Researcher: The target is the ribosomal silencing factor RsfS from Legionellales: MLTQVQILNQIEHVLEEMKAQDIIKIDVSKKTSIADFMIICTGRASRHVAAIAEELYAQLKKSGLDYLRISGTEHGEWALIDCGDVIVHIMQPEIRAYYNLEEIWSDNPQSQNHA

The starting minibinder is: SNEDKRRRILGVVIIYGILLIPRAGNDDEDDRRMIRRLEEIRRSGSDISVQDAIDMIADYLEEKYGEEVAEQFEDIAEEIQRQIQ

Structure prediction before any mutation:
Amino acid sequence: MLTQVQILNQIEHVLEEMKAQDIIKIDVSKKTSIADFMIICTGRASRHVAAIAEELYAQLKKSGLDYLRISGTEHGEWALIDCGDVIVHIMQPEIRAYYNLEEIWSDNPQSQNHA
Amino acid sequence: SNEDKRRRILGVVIIYGILLIPRAGNDDEDDRRMIRRLEEIRRSGSDISVQDAIDMIADYLEEKYGEEVAEQFEDIAEEIQRQIQ
Repeated sequence: MLTQVQILNQIEHVLEEMKAQDIIKIDVSKKTSIADFMIICTGRASRHVAAIAEELYAQLKKSGLDYLRISGTEHGEWALIDCGDVIVHIMQPEIRAYYNLEEIWSDNPQSQNHA
Repeated sequence: SNEDKRRRILGVVIIYGILLIPRAGNDDEDDRRMIRRLEEIRRSGSDISVQDAIDMIADYLEEKYGEEVAEQFEDIAEEIQRQIQ
């Protein structure tokens, strides 16, 4: 059974192998109860997004996690891998830029400060 | 713009609804149908208000899985709205 640190390391390793771009990890445990960490990365196109998500799901499935879900691979715009304590967002570039999840979940984001 | 803000909040709220439904349930046909409906709303840019979408998801969760999970979703939706303003 993997620890949280081991799960995070495995996720980052798979994302790097699959050539996911701009991989970031955000500690969200102080902002929400839904997870401890969110990992956000970019796939170049719908098939790349889906392939990253499917490979990550397959590798984590072999690790025997208590909870594991995959969604969003059909259209490949915004795929999710939910490991319980860790949620992975895999997004096409324009989708990632539009929703800007970093602004929502980062403690001290490099967000555009309008105020 | 206000419309861009509405669509951004709506999309993020919907994604966390799509995430929480499987956590509460067990690959139920009703859950899969609701998830497909939510994804269509996100992708189409529906005119639904953010609050109406929150209420729809929370009501679904409460009726099927209970008040506690519905409150969890409402808390997340509230945080998303606060952060996006």

All structures and outcomes here are model predictions, not measurements.

What happens with D4G and R8E in binder helix 1, plus E79P in helix 4?

Modeller: Predicted binding is much weaker. Glycine loses a faint touch on target Y98, while E8 gives up arginine's packing there and its hydrogen bond to the target Y99 backbone. P79 leaves target W105, and the pose shifts. Glycine and proline may also destabilize their helices.

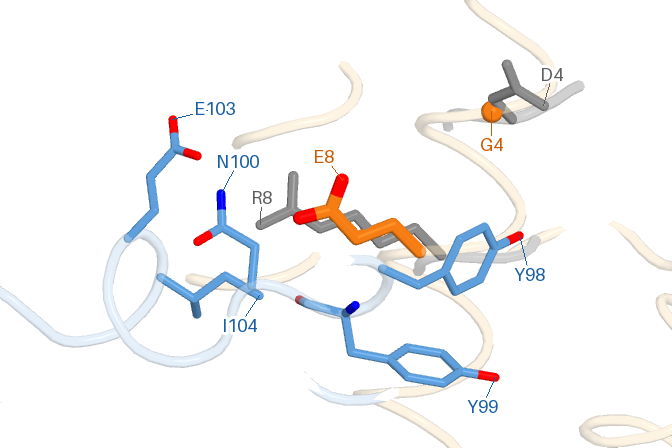
R8E and D4G near target Y98 and Y99, with old side chains gray, new ones orange and target residues blue. In every panel, a dashed line is a polar contact in that particular model; the text goes by what most predictions agree on, which may be fewer bonds.

Researcher: And R7Y in helix 1 with R43M in helix 2?

Modeller: The predicted effect is negative. Either residue at binder position 7 only grazes the target. M43 still rests on target H75 but cannot keep the salt bridge to E77, which plausibly explains the cost.

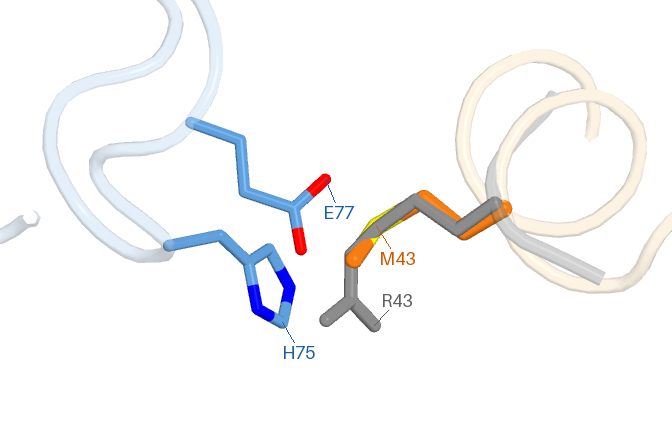
R43M beside target H75 and E77.

Researcher: What about G11I and R23N, both in helix 1?

Modeller: Predicted affinity is far lower. I11 adds packing on target Y99, but the short, neutral N23 loses arginine's salt bridge to target D82 and its hydrogen bonds to Y67 and the I34 and G84 backbones. Both salt bridges to target E77 also vanish.

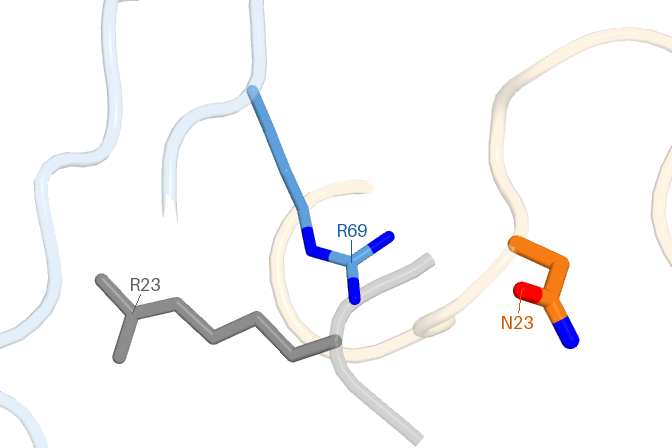
R23N near target R69, with the old binder laid onto the new pose.

Researcher: How does R23Y fare with Q72T and Q83F in helix 4?

Modeller: The variant is predicted to be strongly deleterious. Y23 merely brushes target Y67, suggesting that bulk cannot replace arginine's charge and hydrogen bonds. T72 stays peripheral, and F83 keeps target I104 but loses a hydrogen bond to K31.

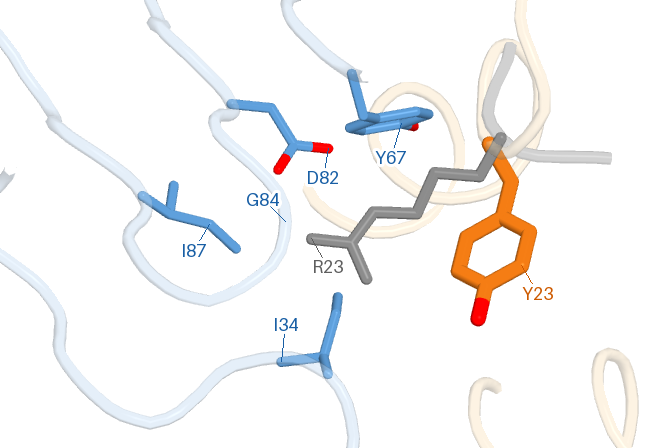
R23Y among target I34, Y67, D82 and G84.

Researcher: What do V12I and L19M do in helix 1?

Modeller: Predicted binding is stronger, so both swaps enter the baseline. I12 meets the same target residues as valine, Y99, L101 and I104, and its extra carbon may fill that hydrophobic patch better. M19 trades target I34 for L80. Neither swap can be credited alone.

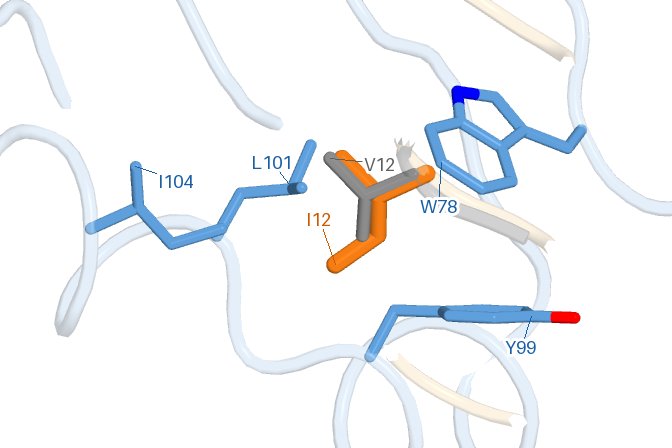
V12I against target Y99, L101 and I104.

Researcher: On that baseline, what about I15M in helix 1 with Q83A?

Modeller: The pair is predicted to be neutral and is not kept. M15 holds target W78 and adds L80. Alanine still reaches target I104, so glutamine's polar tip seems dispensable here.

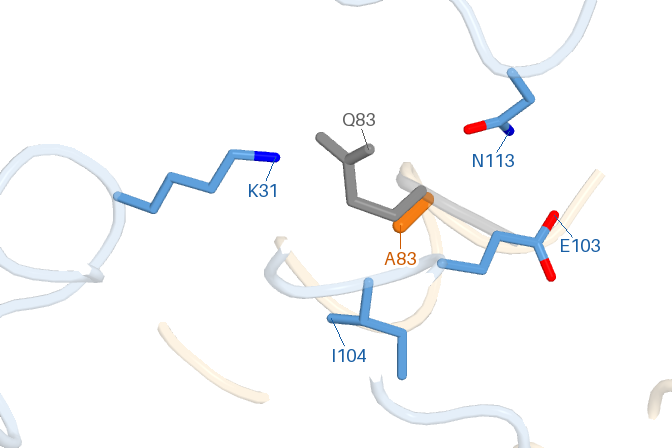
Q83A near target K31 and I104.

Researcher: And R23I with E79L?

Modeller: Predicted affinity is lower. L79 keeps target W105 and adds packing on K31, but I23 loses the salt bridge to target D82 and the surrounding hydrogen bonds. A hydrophobic side chain appears ill suited to that polar site.

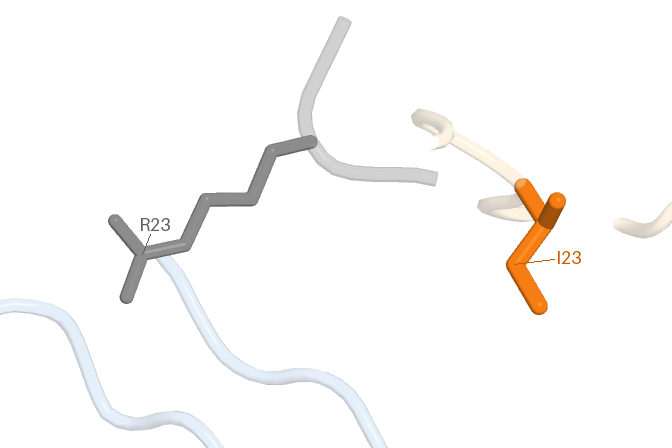
R23I, with the old binder laid onto the new pose and no target residue close enough to draw.

Researcher: What of Q83H and I84M, neighbours in helix 4?

Modeller: Their predicted effect is negative. Both still contact target I104, so the local contacts don't explain it. Elsewhere, binder R8 loses its packing on target Y99 and its hydrogen bond to the N100 backbone, which may contribute.

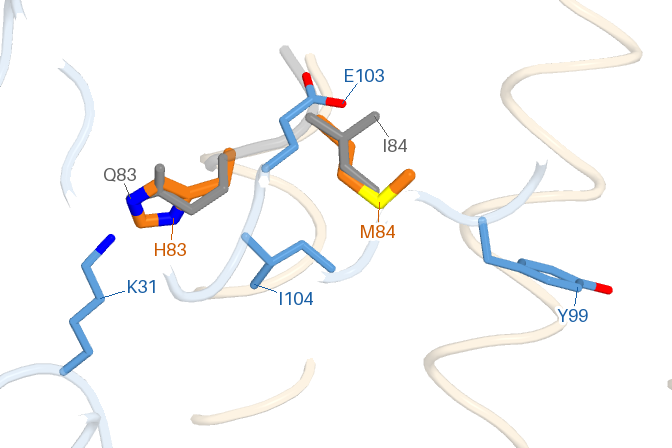
Q83H and I84M around target I104.

Researcher: How about I15M paired with E79I?

Modeller: Predicted binding is essentially unchanged, and the baseline stays. M15 keeps target W78, and I79 lies against target W105 as glutamate does. That contact apparently needs no negative charge.

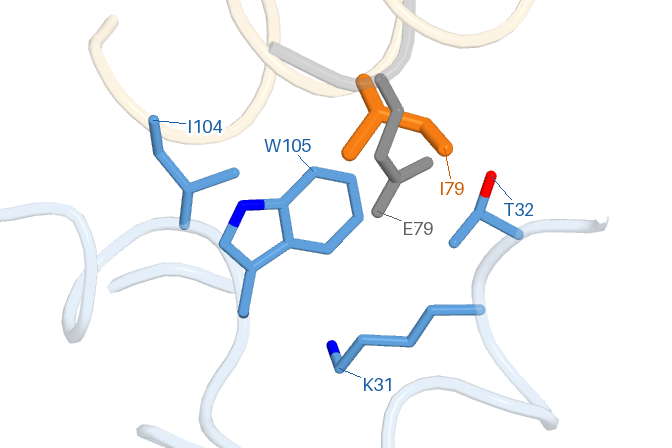
E79I beside target I104 and W105.

Researcher: What happens with R8Y and R43N?

Modeller: Predicted affinity falls sharply. Y8 retains packing on target Y98 and Y99 but loses the salt bridge to E103 and the hydrogen bond to the N100 backbone. N43 lets go of target H75 and E77. Two acidic target residues thus lose a positive partner, a likely cause.

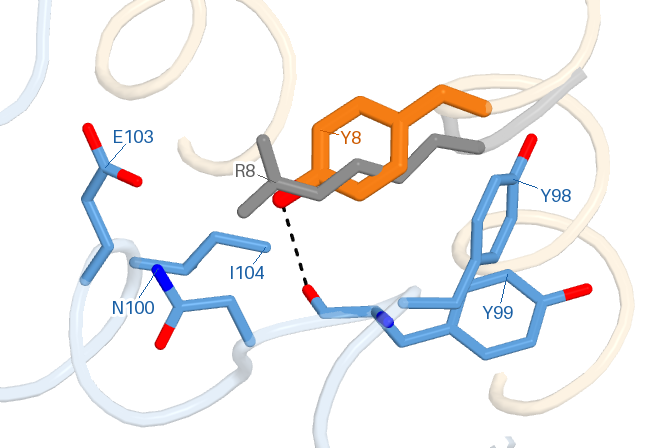
R8Y near target Y98, Y99, N100 and E103.

Researcher: And I76N with I84M, both in helix 4?

Modeller: This variant is predicted to be deleterious. N76 exchanges hydrophobic packing on target I34 and W105 for a hydrogen bond to S33, probably a poor trade. M84 keeps target I104, but as in the other I84M variant, binder R8 loosens, here losing its salt bridge and backbone hydrogen bonds.

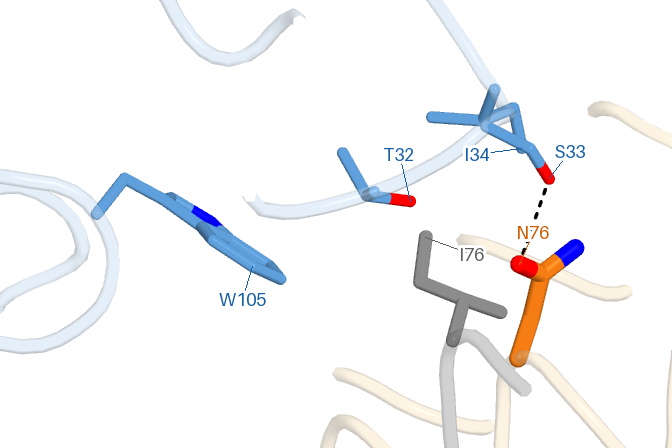
I76N near target S33, I34 and W105.

Researcher: What about M19Q and Q83L?

Modeller: Predicted binding is weaker. Q19 gains a hydrogen bond to target D82 but loses I87, and its amide may be unwelcome beside the nonpolar target L80. L83 preserves the contact with target I104.

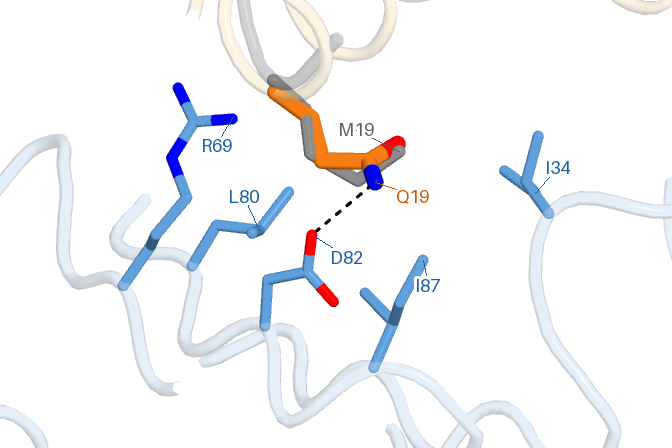
M19Q among target L80, D82 and I87.

Researcher: How do R7Y and R8K fare with I80L in helix 4?

Modeller: The predicted effect is strongly negative. Lysine keeps the charge yet engages only target Y98, losing Y99, N100 and E103, so arginine's longer, branched tip may matter. Y7 remains marginal, L80 on the binder drifts from target I104, and binder Y16 loses target H89.

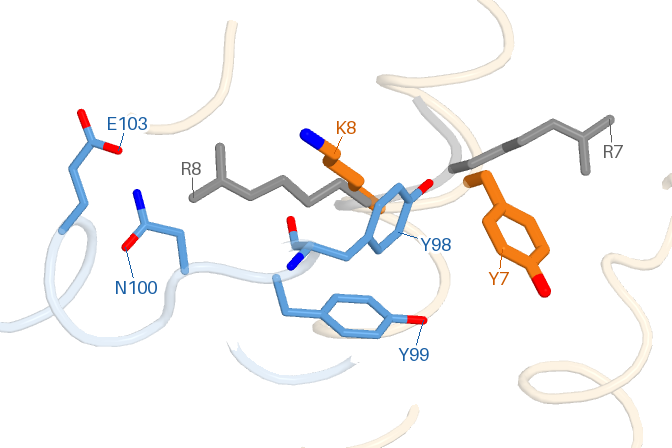
R8K and R7Y near target Y98, Y99 and E103.

Researcher: And R8Y, R23E and E79R together?

Modeller: Predicted affinity is far lower, and the placement is too uncertain to read contacts from. The swaps remove two arginines that pair with target E103 and D82, and E23 might repel D82.

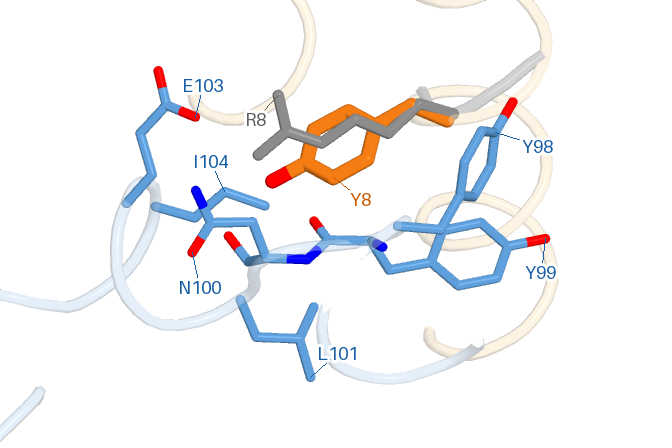
R8Y near target Y98, Y99 and E103, with the variant laid onto the earlier design's pose.

Researcher: What about P22Y with R23I in helix 1?

Modeller: Predicted binding is much weaker. Y22 rests on target R69 as proline does. I23 touches target D82 but offers neither the salt bridge nor the hydrogen bonds, consistent with the other losses when binder R23 is replaced.

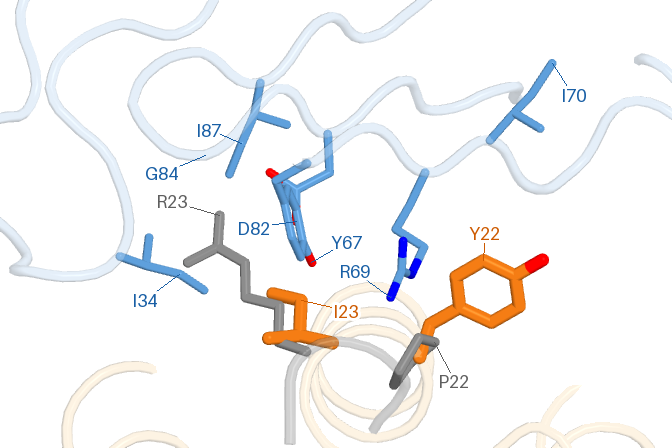
R23I and P22Y near target R69 and D82.

Researcher: And R7M, M19Y and P22Q?

Modeller: The set is predicted to be highly deleterious, though the contacts don't clearly show why. M7 stays marginal, Y19 adds target I34, and Q22 trades packing on target R69 for a backbone hydrogen bond. Binder R23 loses its bond to target Y67, perhaps because the ring at 19 crowds the site.

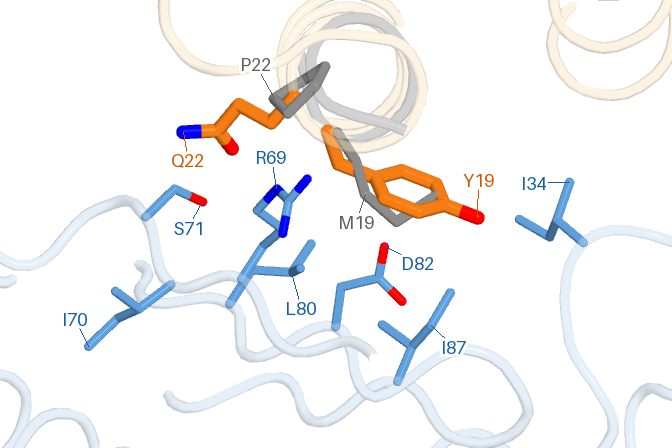
M19Y and P22Q near target I34, R69 and L80.

Researcher: What do N2E, M19L and P22I do?

Modeller: Predicted affinity is higher, and all three join the baseline. E2, near the binder's N-terminus, makes no lasting contact. L19 trades target L80 back for I34, while binder I15 regains L80. Unlike proline, I22 has a free backbone NH, and it hydrogen-bonds to target R69 while packing on R69 and S71. That combination may drive the gain, although no variant isolates it.

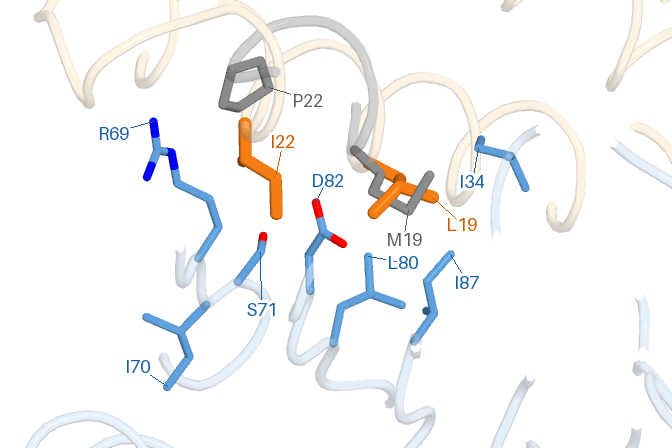
M19L and P22I near target I34, R69 and S71.

Researcher: Which design is best overall?

Modeller: That one, with far stronger predicted binding than the start. Since position 19 returns to leucine, its net swaps are N2E, V12I and P22I: SEEDKRRRILGIVIIYGILLIIRAGNDDEDDRRMIRRLEEIRRSGSDISVQDAIDMIADYLEEKYGEEVAEQFEDIAEEIQRQIQ

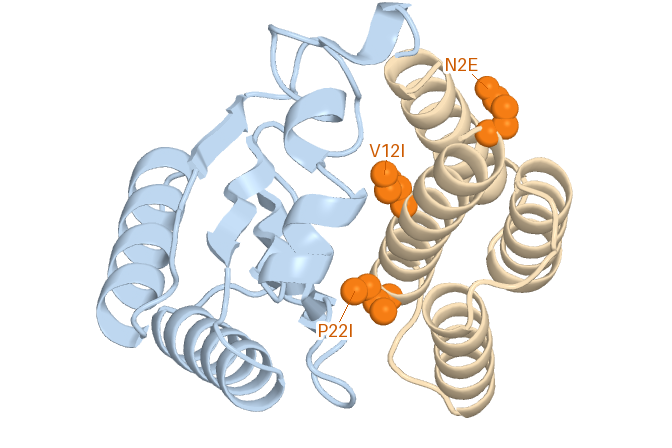
The final complex, with the target pale blue, the binder pale orange and side chains that differ from the start as orange spheres.

Researcher: What does this target want from a binder?

Modeller: The predictions favor arginines at binder positions 8, 23 and 43, facing target E103, D82 and E77. Between them, they favor aliphatic side chains: I12 on target Y99, L101 and I104, I15 on W78 and L80, leucine or methionine at 19 on I87, and I22 on R69 and S71. Binder Y16, never swapped, hydrogen-bonds to target H89 and W105, while binder I76 and I84 extend the hydrophobic contact.

Positions 15, 79 and 83 tolerate some change. Although the swaps come in groups, the predictions argue against replacing those arginines, even with lysine at 8, and against polar residues at 19 or 76, tyrosine at 19, methionine at 84 and proline at 79.